# Fitting a helical minibinder to a LytR family regulator

A binding surface rich in methionines, branched side chains and aromatic rings poses a problem of shape. A partner must cover the nonpolar groups closely without crowding them or stranding polar atoms away from water. Here the surface belonged to a LytR family transcriptional regulator from Domibacillus, possibly a single domain of it, and the partner was an 89-residue minibinder.

Target sequence: MDQLTVSSIMEVMKEFFPSNTSVAISNCKKFIYYQPSRLVDLHIHAGDPIKKGSVTHQALVEKHQVSTYIESDVYGIPYYAMSVPIFDDNEVSGAITTIYPAKPSPIARNVLTIKSEDKWYPIPYSDVMYLESEGRKTRVQAQTGSGYHKLNLTELEFTLPDDSFIRVHRSYIVNVHFIQEIQPDSHSTFLLIMKDRTKIPVTQTYTSIFRKSLNY

Starting binder: MSRRRRRREELFAQVEDEVEDFEEMMRKNDSSREFRDKFQLAKAAYNLIKFIPEFFGDDSEETDEMLEALLEYLKELAEKYRERERRRR

Folding the sequences together gives this model.
Amino acid sequence: MDQLTVSSIMEVMKEFFPSNTSVAISNCKKFIYYQPSRLVDLHIHAGDPIKKGSVTHQALVEKHQVSTYIESDVYGIPYYAMSVPIFDDNEVSGAITTIYPAKPSPIARNVLTIKSEDKWYPIPYSDVMYLESEGRKTRVQAQTGSGYHKLNLTELEFTLPDDSFIRVHRSYIVNVHFIQEIQPDSHSTFLLIMKDRTKIPVTQTYTSIFRKSLNY
Amino acid sequence: MSRRRRRREELFAQVEDEVEDFEEMMRKNDSSREFRDKFQLAKAAYNLIKFIPEFFGDDSEETDEMLEALLEYLKELAEKYRERERRRR
Repeated sequence: MDQLTVSSIMEVMKEFFPSNTSVAISNCKKFIYYQPSRLVDLHIHAGDPIKKGSVTHQALVEKHQVSTYIESDVYGIPYYAMSVPIFDDNEVSGAITTIYPAKPSPIARNVLTIKSEDKWYPIPYSDVMYLESEGRKTRVQAQTGSGYHKLNLTELEFTLPDDSFIRVHRSYIVNVHFIQEIQPDSHSTFLLIMKDRTKIPVTQTYTSIFRKSLNY
Repeated sequence: MSRRRRRREELFAQVEDEVEDFEEMMRKNDSSREFRDKFQLAKAAYNLIKFIPEFFGDDSEETDEMLEALLEYLKELAEKYRERERRRR
């Protein structure tokens, strides 16, 4: 399969893939199609060679579906991926791979466990007001206190319920139930006044999704 | 939910049947590169969708919607292939 053929087919087939994932398609040597999602981008381009240690490479070699967590040493960020081989007359001719920012939490009981002063506290999502990026970890501000969570915002965005939590800035996820008011800012951006009086910007990248989510 | 699980199992069975029928049809007849490429990608997408519930532990309505869309695509592709084969005869 060549790149132009795959691109034409994928214009129709986009809906067959999870909406929150990136999709890559390869032949046996190199990638021929890549569609990033907003949650994860490995910056793959058509023509890029398939890296050793990737799920794509493993699926091609082992000739069956593969899924695993990949450390940051392959593409510069950690991610979870699933890959399946494509066959032509019982010969592997390529692979299709879906890429996720982190594996889903299997123990999500609608709580977020935070660490404060060397102790861990399970906090109901309904008590969480906002989350702020701080290096590789996340500062969590809740009604009952504050603390840190080990996952970053991208990983948490995948886990948190999307009916309550919205990414508004590369450094912020907010719980919509704790927004006191939305003020206009500059160039069609917004400033959120949270119920604890914290001010959080909605930057241009996020304004369209934010307005749609809150229907204003 | 036994009704939702039963529906999903029915969708998987229908997609499996369409895939198998199309493979048999293409094995017995010459097919264009275009039809082979489209079918190969649809089959790979099916295998990936089949794999998703194992890793998330939850079935979702999104998976059912993806299966329904894929089933419709496969049926349309098979119909176009049969129509082309009739015209060649």

All structures and outcomes below came from computation, and no affinity was measured. A script chose the binder mutations, and each mutant was built from and compared with the best design so far, called the working design.

## 1. Leu41Val, Leu48Met and Phe51Met

This mutant was predicted to be neutral, so the starting binder remained the working design. On helix 2, Val41 lost leucine's contact with target Ile25, Met48 spread farther across the target's strands, and Met51 kept phenylalanine's partners, target Gln65 and Met82. Gains and losses may have cancelled.

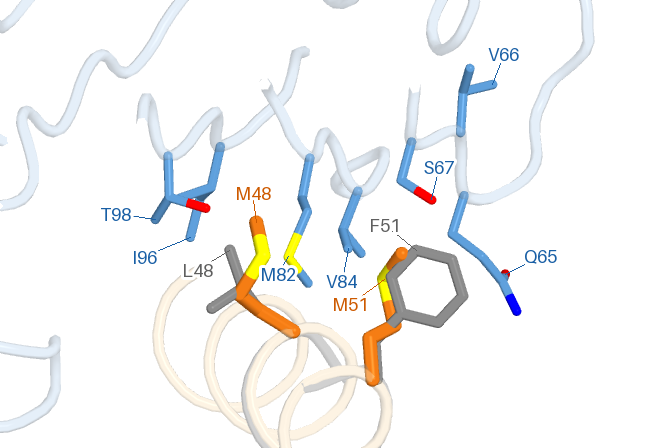
Leu48Met and Phe51Met near target Gln65, Met82, Val84 and Thr98, with old side chains gray, new ones orange and target residues blue. In every panel, a dashed line is a polar contact in that particular model; a bond that most other predictions lack is treated as absent in the text.

## 2. Met66His

The mutation was predicted to be deleterious and was dropped. On helix 3, histidine retained methionine's packing against target Phe16, Phe17 and Pro18 and added backbone hydrogen bonds to target Glu15 and Phe17. Those bonds perhaps failed to repay the cost of removing a polar ring from water.

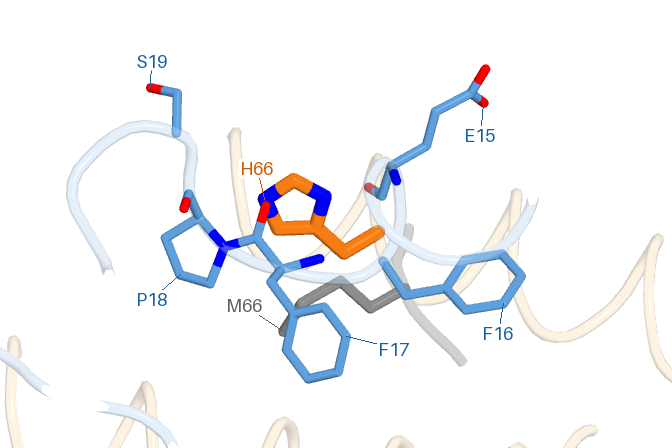
Met66His beside target Glu15, Phe16, Phe17 and Pro18.

## 3. Arg36Lys, Phe51Ile and Lys80Ile

Together these scored above the working design and were carried forward. Ile51 covered target Gln65 and Met82 as phenylalanine had, while neither Lys36 nor Ile80 held a steady contact. Binder Leu48 gained target Phe17, but no single mutation could be credited.

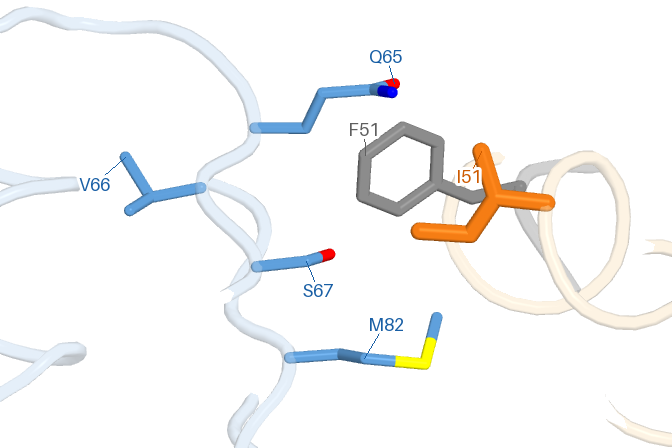
Phe51Ile with target Gln65 and Met82.

## 4. Glu54Asp, Phe55Leu and Tyr73Glu

The combination was predicted to destabilize the complex severely and was discarded. Tyr73 on helix 3 had lain across target Val12, Met13 and Phe16, whereas glutamate only grazed Val12. Leu55 lost target Tyr80, and Asp54 gave up a marginal contact. Removing two aromatic rings from nonpolar surfaces was the likely cost.

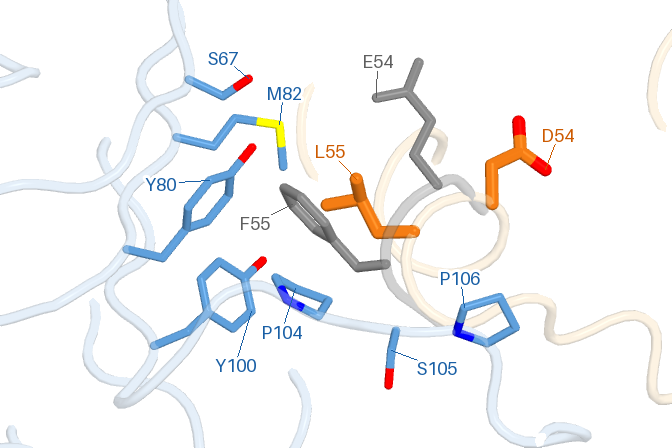
Phe55Leu and Glu54Asp near target Tyr80, Met82, Pro104 and Pro106.

## 5. Gln40Asn

This mutation was predicted to be beneficial and entered the working design. Glutamine had packed against target Phe87 and Asp88, hydrogen-bonding to the latter. Asparagine kept that bond and added one to the Phe87 backbone, suggesting that the shorter side chain placed its amide better along the strand.

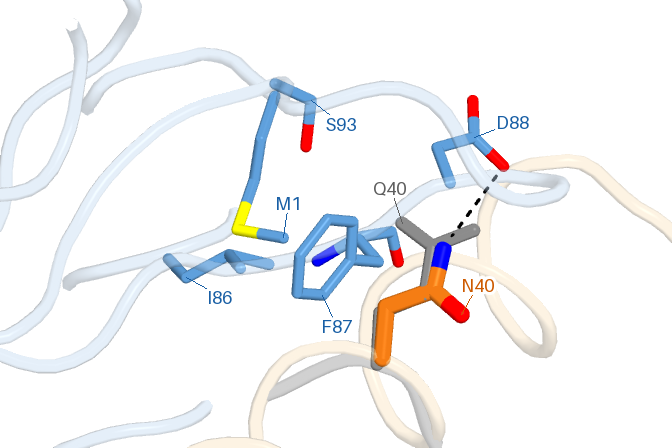
Gln40Asn beside target Phe87 and Asp88.

## 6. Phe56Gln

The mutant scored level with the working design and was not adopted. Phe56 had packed against target Tyr100, Pro104 and Phe158, with a backbone hydrogen bond to target Ser105. Glutamine merely brushed target Pro106, so those contacts apparently contributed little overall.

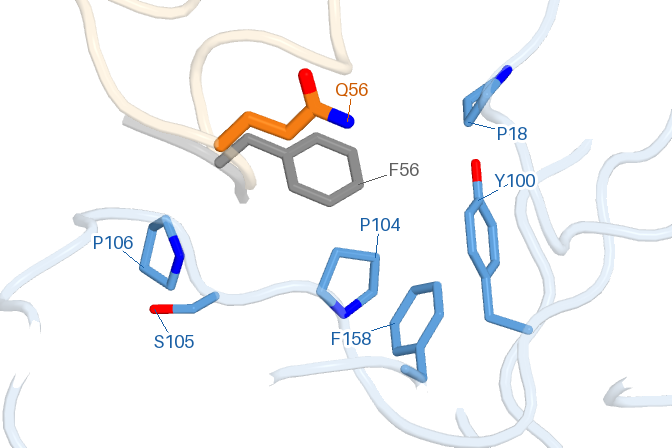
Phe56Gln near target Tyr100, Pro104, Ser105 and Phe158.

## 7. Lys38Tyr, Phe56Asn and Leu70Tyr

This mutant scored far below the working design and was set aside. Tyr38 added target Thr5 to lysine's contact with Ile9, Tyr70 stayed on target Phe16, and Asn56 left the interface. Since losing Phe56 had just been tolerated, the bulky tyrosines were plausible causes, though neither was isolated here.

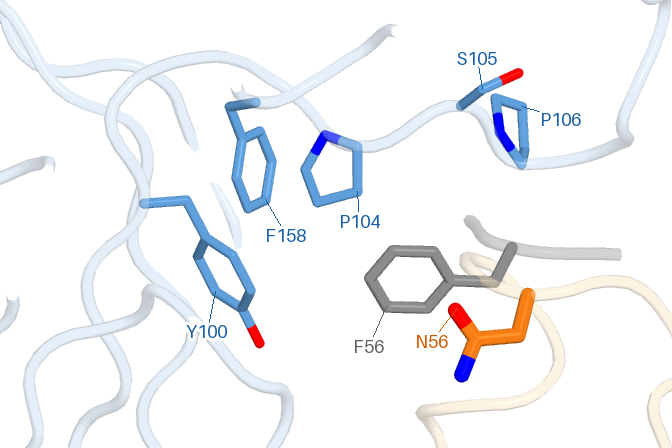
Phe56Asn near target Tyr100, Pro104 and Phe158.

## 8. Leu41Phe, Pro53Ile and Phe56Gln

These mutations were predicted to stabilize the complex, and all were kept. Phe41 retained target Ile9, Ile25 and Ile96 and traded Met1 and Met13 for Phe17. Position 53 made no steady contact before or after, but replacing proline may have favored the helix. Gln56 barely met the target and had been neutral alone, pointing to the other two mutations.

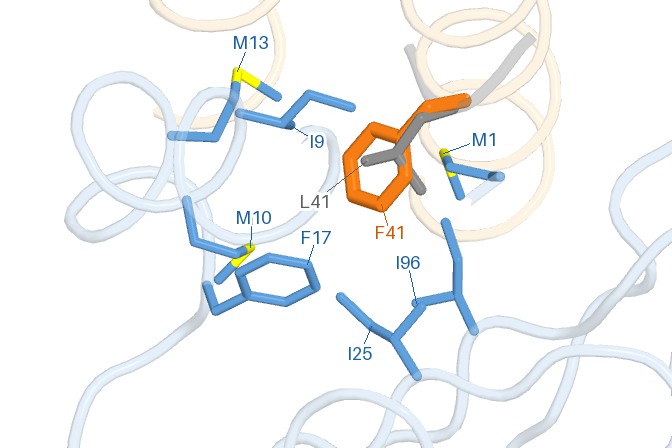
Leu41Phe among target Ile9, Phe17, Ile25 and Ile96.

## 9. Arg33Gln, Phe41Met and Leu48Gln

The set was predicted to be deleterious and went no further. Gln33 replaced a salt bridge to target Asp88 with a hydrogen bond. Met41 shifted toward the target's first helix, leaving Phe17, Ile25 and Ile96. Gln48 hydrogen-bonded to target Thr98 but put an amide beside Met82 and Val84. Any of these could have contributed.

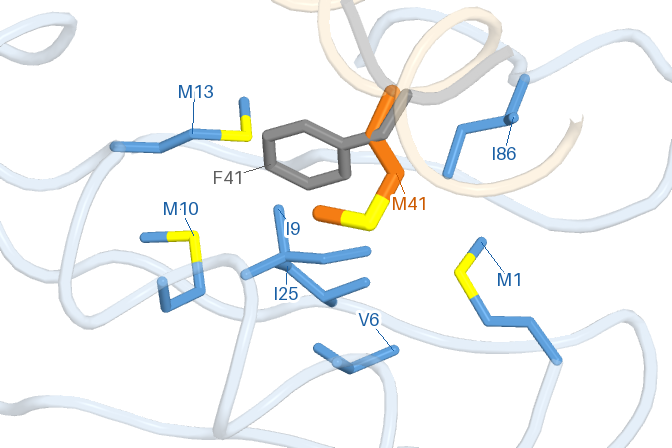
Phe41Met among target Val6, Ile9, Met10, Met13 and Ile25.

## 10. Arg33Gln, Ile51Leu and Glu62Lys

The predicted effect was neutral, leaving the working design unchanged. Gln33 again gave up the salt bridge to target Asp88, while Lys62 exchanged packing on target Pro18 for a salt bridge to Asp162. Leu51 kept target Gln65 and Met82, suggesting that this position accepted varied nonpolar shapes.

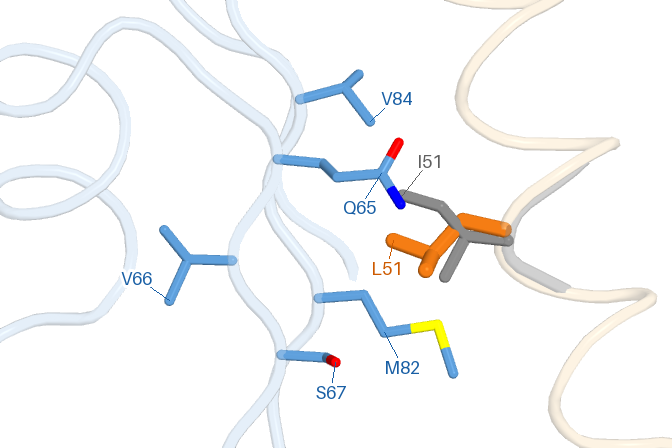
Ile51Leu with target Gln65 and Met82.

## 11. Lys38Asn

This mutant scored below the working design and was rejected. Lysine had rested on target Ile9, probably through its methylene chain. Asparagine instead packed against target Leu4 and hydrogen-bonded to its backbone. The binder shifted, and its Phe41 and Ala45 lost target Phe17 and Phe16, respectively, which may have outweighed the new bond.

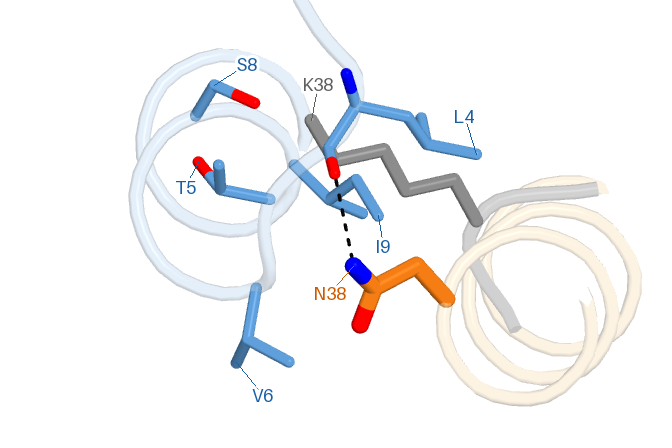
Lys38Asn near target Leu4 and Ile9.

## 12. Leu70Tyr

The mutation was predicted to destabilize the complex, so Leu70 stayed. Tyrosine kept target Phe16 and reached Met13, but binder Phe41, Ala45 and Ile51 lost target Phe17, Phe16 and Met82, respectively. Despite other new contacts, the larger ring seemed to disturb the seating of helix 2.

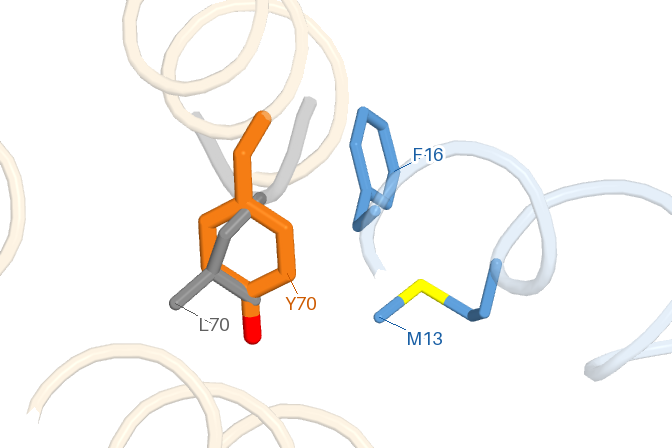
Leu70Tyr against target Met13 and Phe16.

## 13. Asp37Leu, Phe55Gln and Leu70Arg

This combination was predicted to be strongly deleterious and was not retained. Leu37 extended from target Met1 to Thr5 and Ile9, and Arg70 hydrogen-bonded to the target Phe16 backbone. However, Gln55 only skimmed target Ser67, Tyr80 and Met82, where phenylalanine had packed, and binder Arg33 and Asn40 lost their bonds to target Asp88. These losses probably dominated.

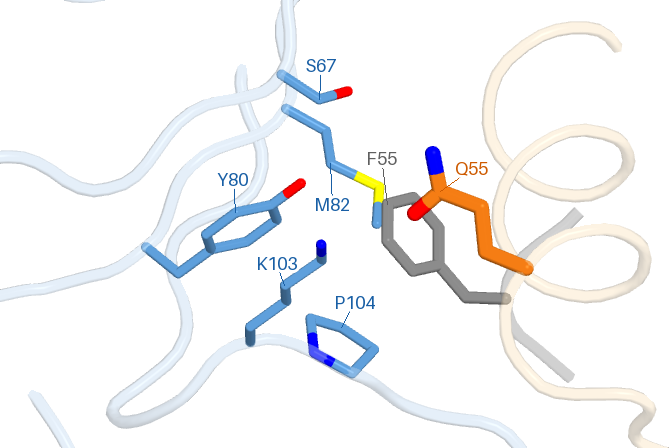
Phe55Gln near target Ser67, Tyr80, Met82 and Pro104.

## 14. Asp59Glu

This change was predicted to be neutral and was not kept. Aspartate, in a binder loop, had scarcely touched target Ile107, and glutamate made no steady contact. Little was apparently at stake in this peripheral exchange of acids.

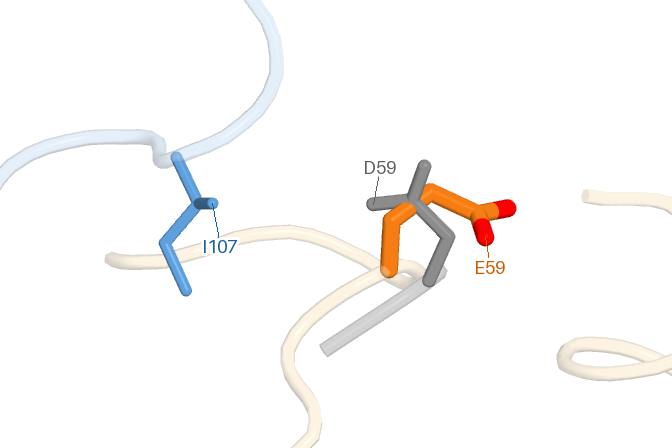
Asp59Glu near target Ile107.

## 15. Tyr73Met

The mutant scored far below the working design, which kept its tyrosine. Methionine still touched target Ile9 and Met13 but lost Val12. That loss alone hardly explained so large an effect; a broad, rigid ring may cover this helix face better than a flexible chain.

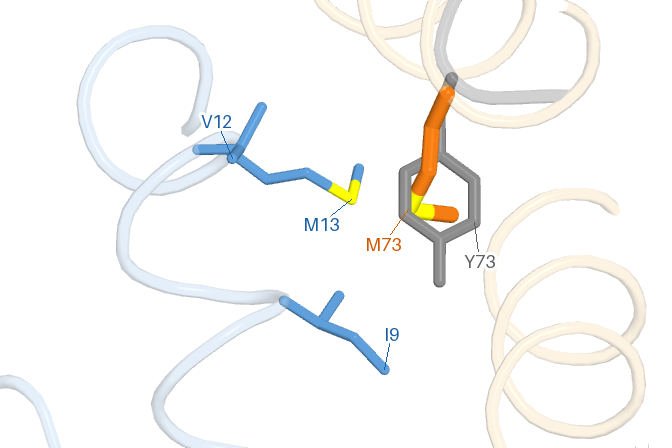
Tyr73Met against target Ile9, Val12 and Met13.

## 16. Asp37Glu, Leu48Phe and Met66Glu

These mutations were predicted to be highly destabilizing and were abandoned. Glu37 stayed on target Met1. Phe48 added target Phe17 and Pro18 to leucine's contacts, while binder Phe41 lost Phe17. Glu66 lost target Pro18 and placed a charge beside Phe16. Crowding and the buried charge were both possible causes.

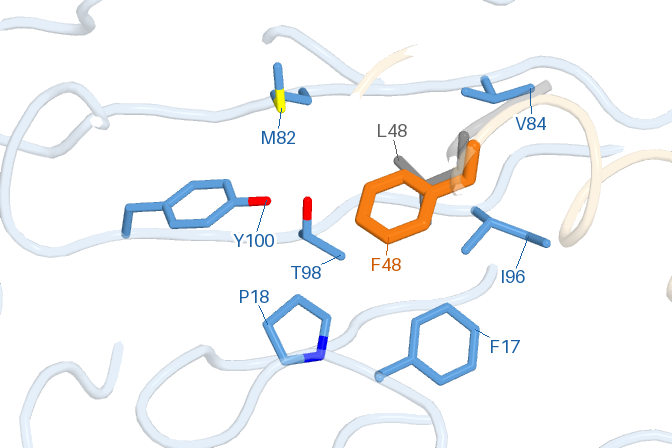
Leu48Phe among target Phe17, Pro18, Val84 and Thr98.

## 17. Lys38Gln, Phe55Tyr and Ala69Ile

This mutant scored about the same as the working design and did not replace it. Gln38 preserved the contact with target Ile9, and Ile69 added target Glu15 to Phe16. Tyr55 kept most of phenylalanine's packing and hydrogen-bonded to target Tyr80. The main contacts survived, which fitted the outcome.

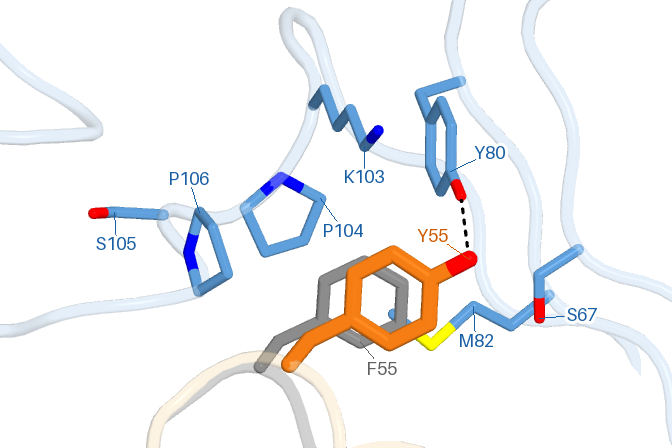
Phe55Tyr with target Ser67, Tyr80, Met82 and Lys103.

## 18. Arg33Glu, Ile51Glu and Ile52Met

The mutant was predicted to be deleterious and was discarded. Glu33 turned the salt bridge with target Asp88 into a meeting of like charges. Glu51 hydrogen-bonded to target Ser67 but brought a carboxylate against Met82. Met52 packed on that methionine, which isoleucine had only grazed, yet apparently could not offset the two acids.

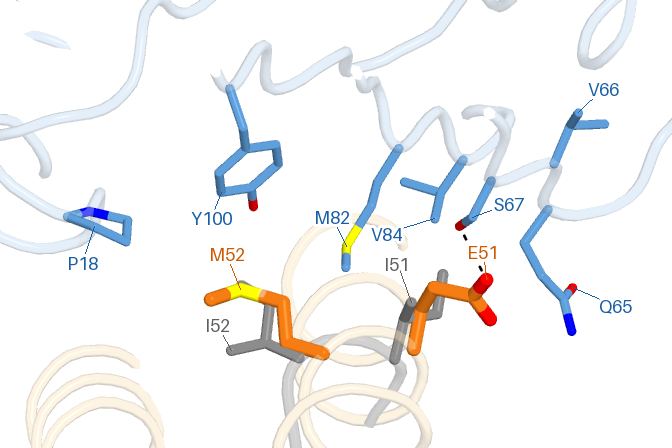
Ile51Glu and Ile52Met near target Gln65, Ser67 and Met82.

## The resulting design

The best design was mutant 8, carrying Arg36Lys, Gln40Asn, Leu41Phe, Phe51Ile, Pro53Ile, Phe56Gln and Lys80Ile. It scored far above the starting binder, with a confidently predicted interface.

Final binder: MSRRRRRREELFAQVEDEVEDFEEMMRKNDSSREFKDKFNFAKAAYNLIKIIIEFQGDDSEETDEMLEALLEYLKELAEIYRERERRRR

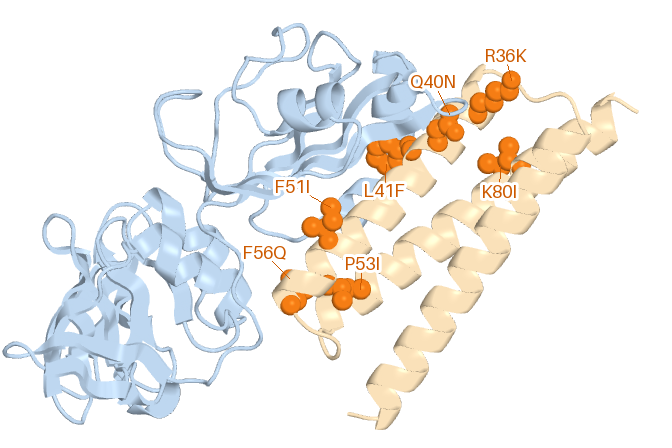
The final complex, with the target pale blue, the binder pale orange and side chains that differ from the start as orange spheres.

## What this target wants from a binder

The predictions favored nonpolar cover from two binder helices. On helix 3, single mutations supported Tyr73 over target Ile9, Val12 and Met13, with Met66 and Leu70 around target Phe16. On helix 2, evidence from combined mutations pointed to phenylalanine at 41 among target Ile9, Phe17, Ile25 and Ile96, leucine or methionine at 48 on target Val84, a nonpolar residue at 51 on target Met82, and an aromatic ring at 55 against target Tyr80.

Among the polar positions, the predictions favored Asn40, bonded to target Phe87 and Asp88, and a side chain at 38 long enough to rest on target Ile9. Arg33 paired with target Asp88 but appeared replaceable by glutamine, and positions 56 and 59 tolerated change.

The changes to avoid, according to these predictions, were polar or charged groups on the nonpolar patches, extra bulk at 70, loss of the ring at 73 and, less certainly, an acid facing target Asp88. Added hydrogen bonds did not rescue mutants that disturbed the surrounding packing.